Target sequence, a thiol-disulfide isomerase or thioredoxin from Hymenobacteraceae: MTITESNDNDLRRLIFEKEKVVVKFVEEACPVCKTLAPAFARFSADPTFSDITFVRMNASENPVSSKEVKMTGTPFFAIYRNGTLVDCGIISTEAGLEELLLRLK

Starting binder, a minibinder of 74 residues: SVYVLAYADIEVGDSSVTLGFWLDREPKENGIEETYYLNKVEYRKDKNGNWRLIKRMAQRFSTLDEFIAAIKAL

Predicted structure:
């Protein structure tokens, strides 16, 4: 299980180097982000999603990436396939996160 | 290291376009490898006020000439 911390500079290379990437955008004061952290970590270790690279980013520190996805709140998730943004949105439940990951498969 | 060369986020009414330009310079066995990244994302605001993806393009180039050509085609 590995969740990679990334930033505006490094994410660009990462999404082209890895076929499938999910990014979780979080903020310091985000209770739902903390509640979802165990599920995000568990999915990152799940063999079902072993071909997906799990990334976490601080939203306020990374305005280029957060503006690109039109982040409206946290936790905000974005999925990329082969460098291209596929889908994004606010997801506050474990079931919603699983559905998003299945769409990236 | 990856560098942001330029970034623009243009919002006009219900339309938005984001442009991003990056350069990655990596030390490799036989020198420095340069990779250029170009990103364009277009959104339109729907009737409920939510931004919806309309068009997305992300490309990677190994030469400046290819990168410039792609920029001109935007």
């Amino acid at each position: 299980m590995t969740i990679t911390e990334s930033n505006d500079n490094d994410l660009r290379r990462l999404i082209f180097e890895k076929e499938k990437v999910v990014v979780k955008f979080v903020e310091e004061a985000c209770p739902v982000c903390k509640t979802l952290a165990p599920a995000f970590a568990r999915f990152s270790a799940d063999p079902t999603f072993s071909d997906i690279t799990f990334v976490r980013m601080n939203a306020s520190e990374n305005p280029v990436s957060s503006k690109e996805v039109k982040m409206t709140g946290t936790p905000f998730f974005a999925i990329y396939r082969n460098g291209t943004l596929v889908d994004c949105g606010i997801i506050s439940t474990e079931a919603g996160l699983e559905e998003l990951l299945l769409r990236l498969k | 290291s990856v560098y942001v060369l330029a970034y623009a986020d243009i919002e006009v009414g219900d339309s938005s376009v984001t442009l991003g330009f990056w350069l990655d310079r990596e030390p490799k066995e036989n020198g420095i490898e340069e990779t250029y990244y170009l990103n364009k994302v277009e959104y339109r605001k729907d009737k409920n006020g939510n931004w919806r993806l309309i068009k997305r393009m992300a490309q990677r180039f190994s030469t400046l000439d290819e990168f410039i050509a792609a920029i001109k085609a935007l």

The target site includes a helical patch with Asn9, Arg12, Arg13 and Phe16, another with Val64, Lys67, Glu68 and Val69, the loop residue Lys70, and a strand running from Thr84 to Cys88. The binder meets this surface with four strands. All structures and binding effects described here are predicted by computation, and none has been measured in an experiment. Each mutant is made from the best design so far and compared with it.

## Arg60Ala

Q: What happens when Arg60Ala shortens a side chain on the binder's fourth strand?

A: The modelled interaction gets weaker. Arg60 rests against target Phe16, and alanine is probably too short to cover that ring. The mutant cannot be placed reliably on the target, so its contacts are unknown. Arginine stays.

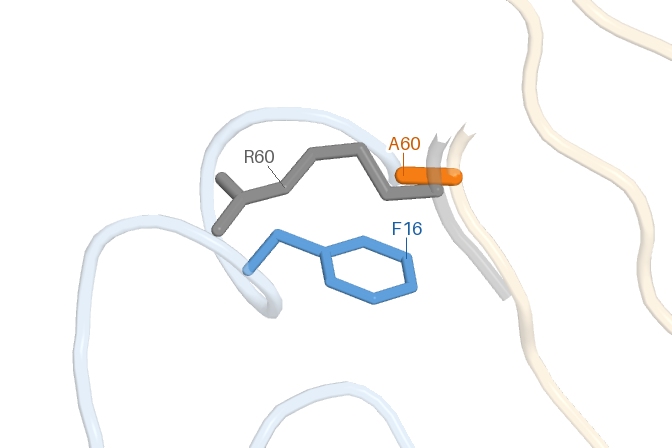
Arg60Ala beside target Phe16, with the old side chain in gray, the new one in orange and target residues in blue. Throughout, dashed lines are the polar contacts of just the one model drawn; the discussion ignores those that don't recur across predictions.

## Tyr43Trp

Q: How does the binder fare with Tyr43Trp, a larger aromatic on its third strand?

A: The modelled interaction is about the same. Tyr43 lies against target Glu68, Val69 and Lys70 and hydrogen-bonds to the Glu68 backbone. Tryptophan gives up Glu68 but reaches target Leu85 and Cys88, while binder Glu11 gains a salt bridge to target Lys70. Gains and losses may cancel, and the swap is not kept.

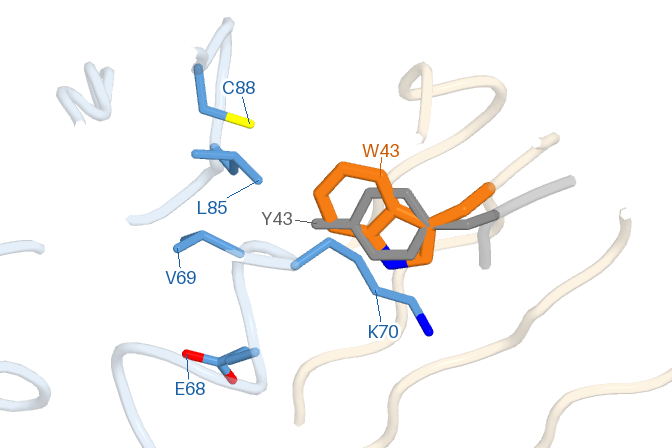
Tyr43Trp with target Glu68, Val69, Lys70, Leu85 and Cys88.

## Tyr43Arg

Q: What if Tyr43Arg puts a positive charge at the same binder position?

A: The modelled interaction gets much weaker. No dependable arrangement of the complex emerges. A likely reason is that the swap replaces the ring lying on target Val69 and Lys70 with a charge that suits neither the nonpolar valine nor the positive lysine. Tyrosine remains.

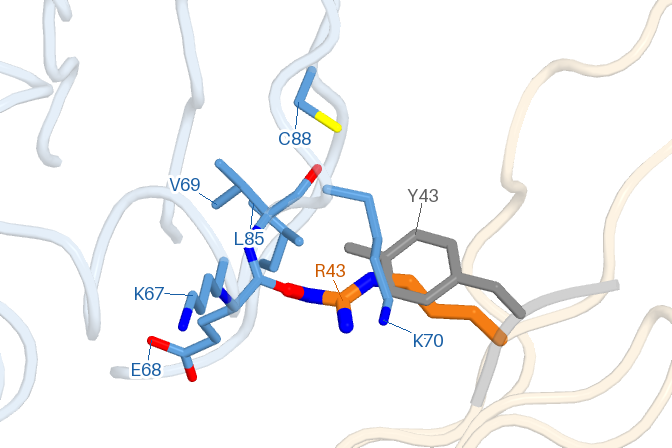
Tyr43Arg near target Lys67 through Lys70, Leu85 and Cys88.

## Tyr37Ile

Q: Tyr37Ile trades a ring for a branched side chain on the binder's third strand. What follows?

A: A much weaker modelled interaction. Tyr37 spans target Arg12, Arg13 and Phe16, and an aromatic face is a good partner for both arginine and phenylalanine. Isoleucine presumably cannot supply that broad surface, though the mutant's placement is too uncertain to show it. The swap is dropped.

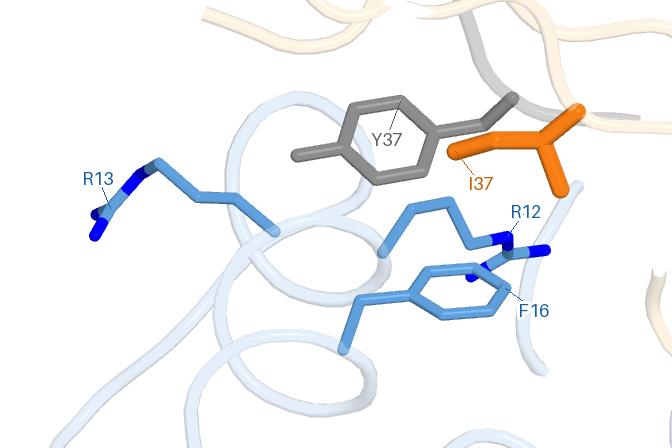
Tyr37Ile with target Arg12, Arg13 and Phe16.

## Glu26Asp

Q: What does Glu26Asp, a shorter acid on the binder's second strand, do?

A: It leaves the modelled interaction essentially unchanged. Glu26 forms a salt bridge with target Arg13, which aspartate hardly reaches. The bridge seems to contribute little, perhaps because binder Asp24 also pairs with that arginine. Glutamate is retained.

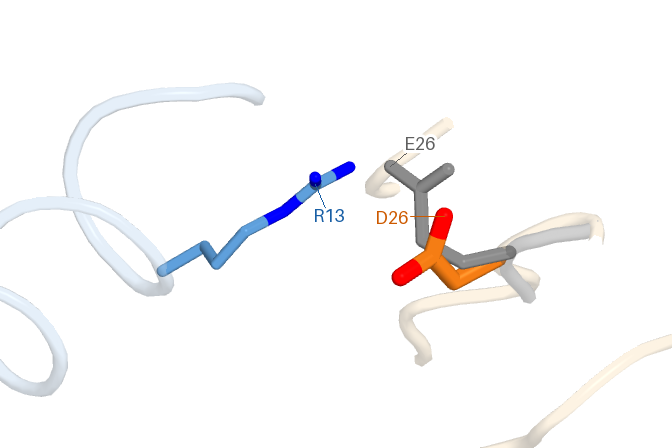
Glu26Asp beside target Arg13.

## Arg60Trp

Q: How does Arg60Trp, a bulky aromatic on the binder's fourth strand, compare?

A: The modelled interaction becomes far weaker. Tryptophan might seem a natural partner for target Phe16, which Arg60 touches, yet this mutant has no trustworthy docked position. The rigid double ring may fit poorly where a flexible chain can adapt. The starting binder remains the best design so far.

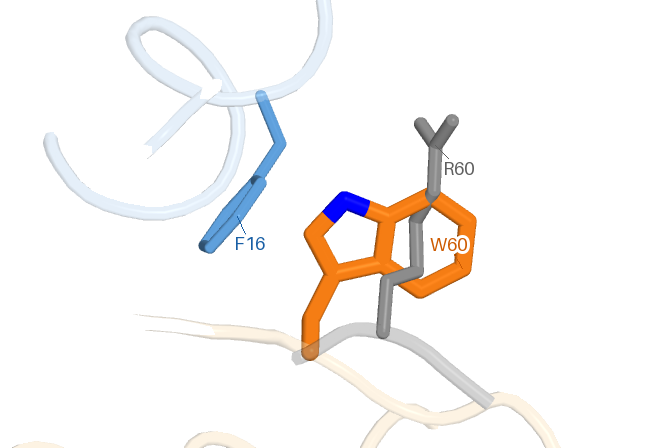
Arg60Trp beside target Phe16.

## Gln59Phe

Q: One residue earlier in the binder, what is the effect of Gln59Phe?

A: The modelled interaction weakens. Gln59 only grazes target Phe16, and where the phenylalanine mutant sits is uncertain. The contacts do not explain the loss, and the swap is set aside.

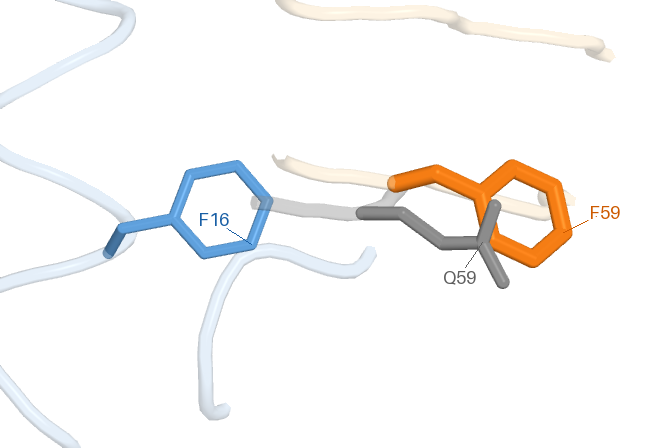
Gln59Phe near target Phe16.

## Glu26Arg

Q: What happens when Glu26Arg reverses a charge on the binder's second strand?

A: The modelled interaction holds roughly steady. The salt bridge to target Arg13 gives way to packing between two like charges, but the new arginine also pairs with target Glu17. That pairing may offset the repulsion, or the position may simply matter little. Glu26 stays.

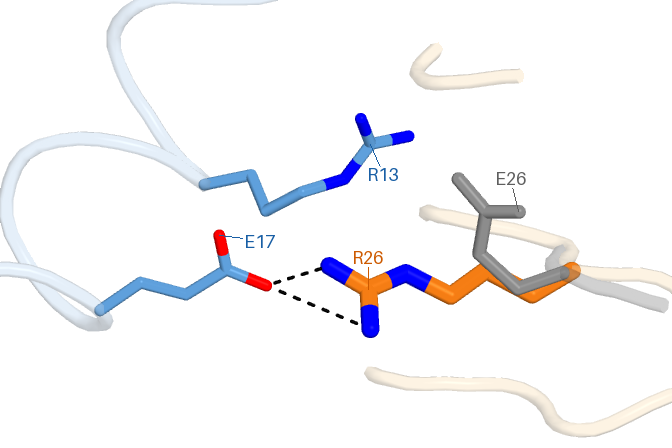
Glu26Arg with target Arg13 and Glu17.

## Arg56Ala

Q: Arg56Ala cuts a side chain on the binder's fourth strand down to a methyl group. What is the result?

A: The modelled interaction gets much stronger. Arg56 lies along target Thr84, Leu85 and Val86 and hydrogen-bonds to the Leu85 backbone. Alanine touches only Leu85, while binder Leu53 gains contact with target Val86. A small nonpolar group may let the binder settle against this largely hydrophobic stretch without burying a charge. This mutant becomes the best design so far.

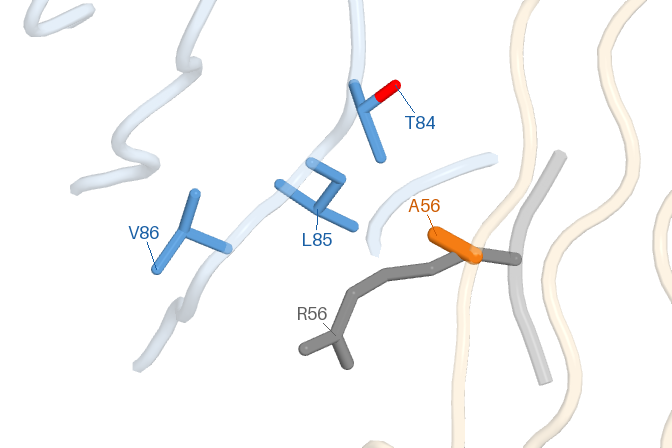
Arg56Ala against target Thr84, Leu85 and Val86.

## Arg60Leu

Q: With Ala56 in place, how does the binder respond to Arg60Leu?

A: There is little change in the modelled interaction. Leucine contacts target Phe16 as arginine does, and binder Val41 picks up target Leu85. Together with the alanine and tryptophan mutants, made on the earlier design, this suggests that reach and fit matter more here than charge. The swap is not carried forward.

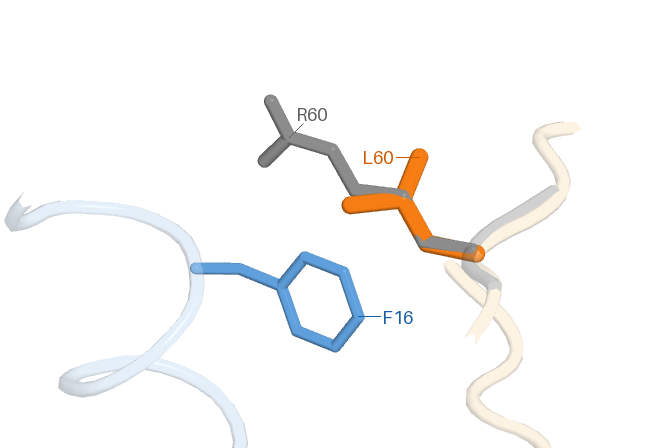
Arg60Leu beside target Phe16.

## Thr18Phe

Q: What comes of Thr18Phe, which places a ring on the binder's second strand?

A: The modelled interaction gets stronger. Thr18 touches only target Glu68, whereas phenylalanine also reaches Val64 and Lys67. Elsewhere, binder Val4 gains contact with target Val64 and a backbone hydrogen bond to target Asn9, and binder Trp22 hydrogen-bonds to the backbone of target Asp8. The ring plausibly fills space over the valine and the hydrocarbon parts of its charged neighbours. Phe18 joins Ala56 in the best design so far.

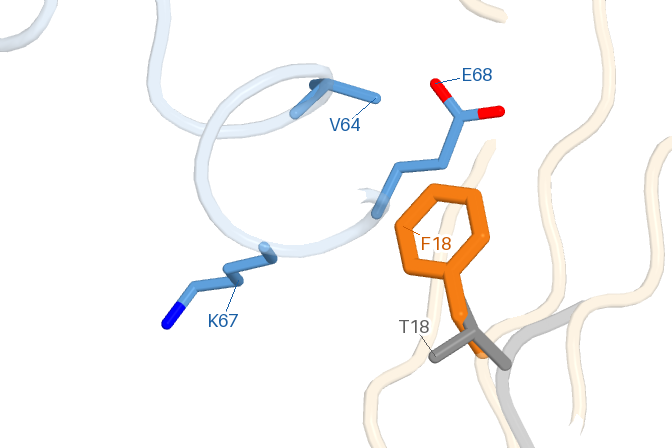
Thr18Phe with target Val64, Lys67 and Glu68.

## Asp9Asn

Q: Asp9Asn removes a charge from the binder's first strand. How does the mutant fare?

A: Its modelled interaction is about as strong as before. Binder Asp9 forms a salt bridge with target Lys70, which asparagine only brushes, and binder Trp22 loses a contact with target Val64. Neither contact appears essential. Aspartate stays.

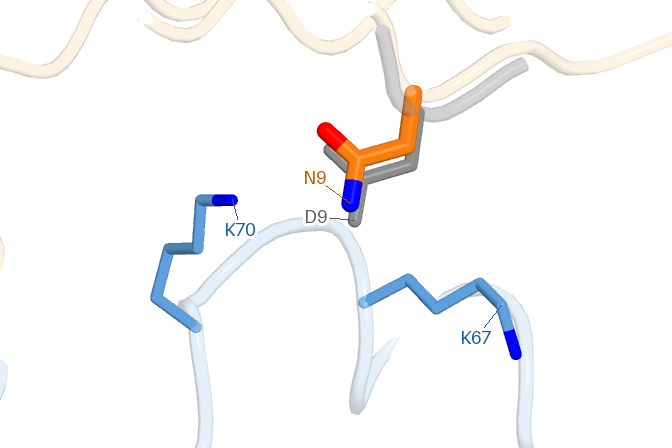
Binder Asp9Asn near target Lys67 and Lys70.

## Glu26Ser

Q: What does Glu26Ser, a small neutral residue on the binder's second strand, bring?

A: No appreciable change in the modelled interaction. In the best design so far, Glu26 scarcely meets target Arg13, and the same is true of serine. Binder Trp22 again loses target Val64. Position 26 appears tolerant of both size and charge, and it is left as glutamate.

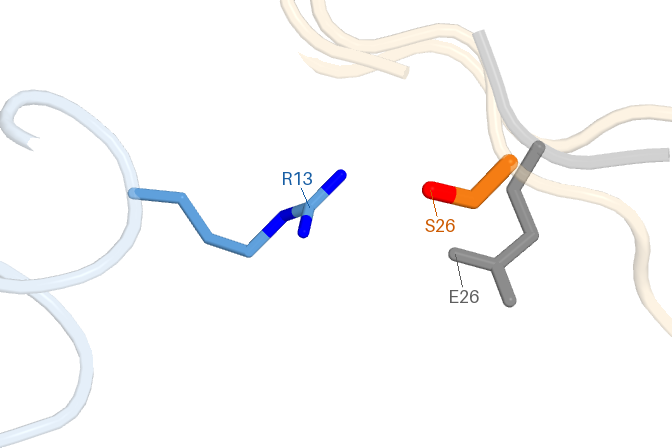
Glu26Ser beside target Arg13.

## Asp9Arg

Q: What if Asp9Arg reverses a charge on the binder's first strand?

A: The modelled interaction stays about level. The binder, however, sits differently on the target. In place of the bridge to target Lys70, arginine pairs with target Asp87 and hydrogen-bonds to the Cys88 backbone, close to the like charge of target Arg103. This says little about how arginine would suit the original arrangement, and the swap is not adopted.

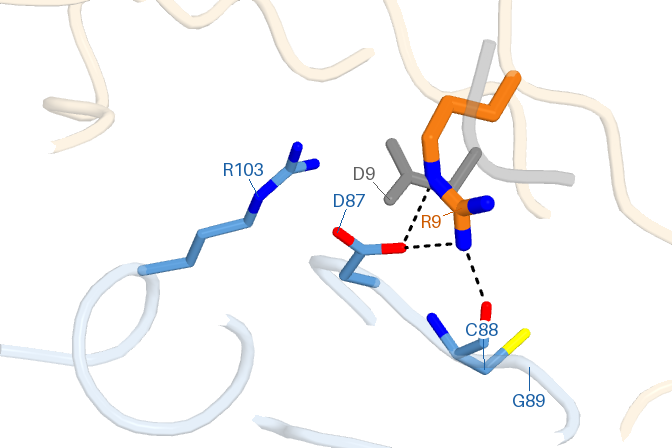
Asp9Arg, with the old binder laid onto the new pose, near target Asp87, Cys88, Gly89 and Arg103.

## Tyr43Phe

Q: Tyr43Phe removes a hydroxyl from the binder's third strand. What is the effect?

A: The modelled interaction is much the same. The hydrogen bond to the target's Glu68 backbone disappears, but the ring keeps target Val69 and Lys70 and adds Cys88. Binder Trp22 parts from target Val64. Packing seems to count for more at position 43 than the hydrogen bond. Tyrosine is retained.

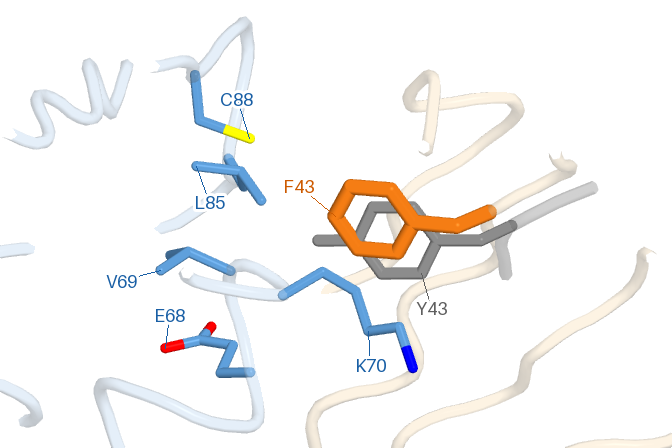
Tyr43Phe among target Glu68, Val69, Lys70, Leu85 and Cys88.

## Asn39Ala

Q: How does Asn39Ala, which removes an amide from the binder's third strand, turn out?

A: The modelled interaction grows stronger. Asn39 hydrogen-bonds to target Glu68, while alanine makes only glancing contact with target Arg12 and Glu68. Binder Tyr43 gains a hydrogen bond to the target's Val69 backbone, and binder Trp22 loses target Val64. Perhaps the amide's bond does not repay the cost of taking it out of water. Ala39 is carried forward with Phe18 and Ala56.

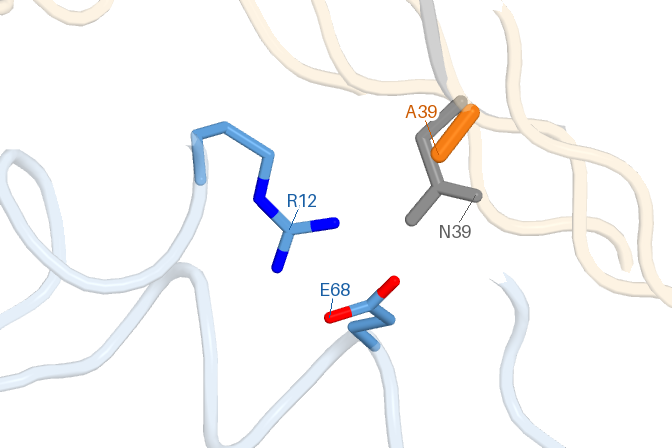
Asn39Ala with target Arg12 and Glu68.

## Tyr43Met

Q: What happens when Tyr43Met replaces a ring on the binder's third strand with a flexible chain?

A: The modelled interaction hardly shifts. Methionine keeps the packing against target Val69 and Lys70 without tyrosine's hydrogen bonds to the target backbone. Binder Glu11 gains packing and a salt bridge with target Lys70, binder Ser16 loses its hydrogen bond to that lysine, and binder Val4 leaves target Asp8. A ring seems optional here, but the swap is not kept.

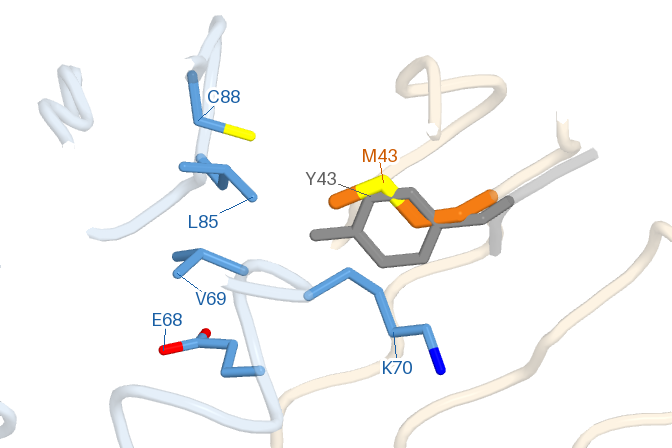
Tyr43Met with target Glu68, Val69, Lys70, Leu85 and Cys88.

## Trp22Met

Q: What does methionine do on the binder's second strand, in Trp22Met?

A: The modelled interaction gets weaker. Both side chains lie against target Arg12, but methionine cannot donate tryptophan's hydrogen bond to the target's Asp8 backbone. Binder Val4 also loses its contact with target Asp8 and its backbone hydrogen bond to target Asn9. A new salt bridge from binder Glu11 to target Lys70 apparently does not compensate. Tryptophan may anchor this edge of the interface, and it stays.

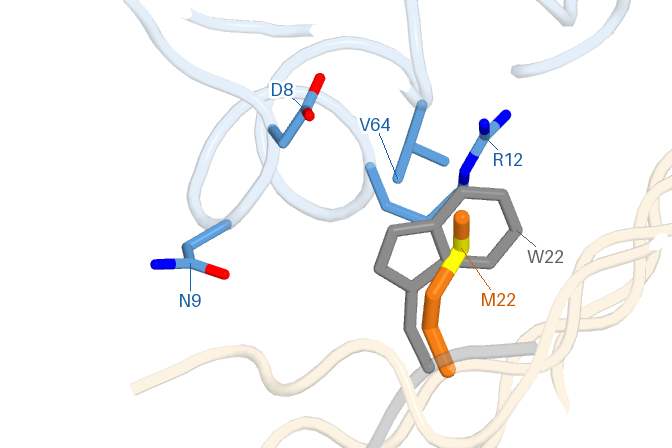
Trp22Met near target Asp8, Asn9, Arg12 and Val64.

## What the predictions favor

The best design overall carries Thr18Phe, Asn39Ala and Arg56Ala: SVYVLAYADIEVGDSSVFLGFWLDREPKENGIEETYYLAKVEYRKDKNGNWRLIKAMAQRFSTLDEFIAAIKAL

Its modelled interaction is much stronger than that of the starting binder, and its interface is predicted with confidence.

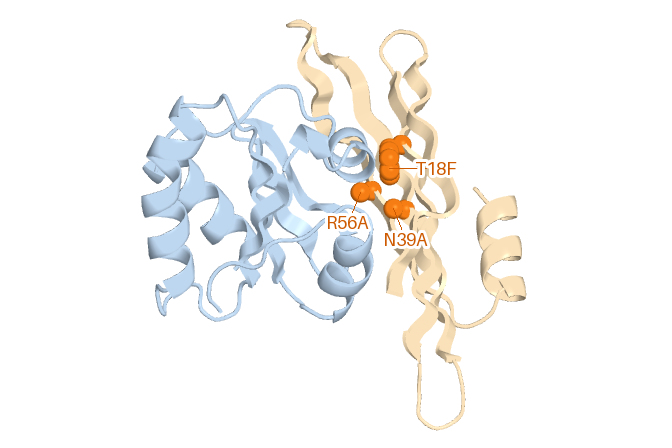
The whole final complex, with the target in pale blue, the binder in pale orange, and the changed side chains Phe18, Ala39 and Ala56 as orange spheres.

Against the target's helices, the predictions favor aromatic binder residues: Phe18 over target Val64, Lys67 and Glu68, Tyr37 over target Arg12 and Phe16, and Trp22 on target Arg12 with a hydrogen bond to the Asp8 backbone. At binder position 43, facing target Val69 and Lys70, they favor a large uncharged side chain, with tyrosine, tryptophan, phenylalanine and methionine all serving. At binder position 60, either arginine or leucine covers target Phe16.

At binder positions 39 and 56, the predictions prefer alanine to the original polar residues, even though each of those makes a hydrogen bond. The salt bridges from binder positions 9 and 26 appear dispensable when changed one at a time. The binder swaps that the predictions advise against are arginine at 43, isoleucine at 37, methionine at 22, phenylalanine at 59, and either alanine or tryptophan at 60.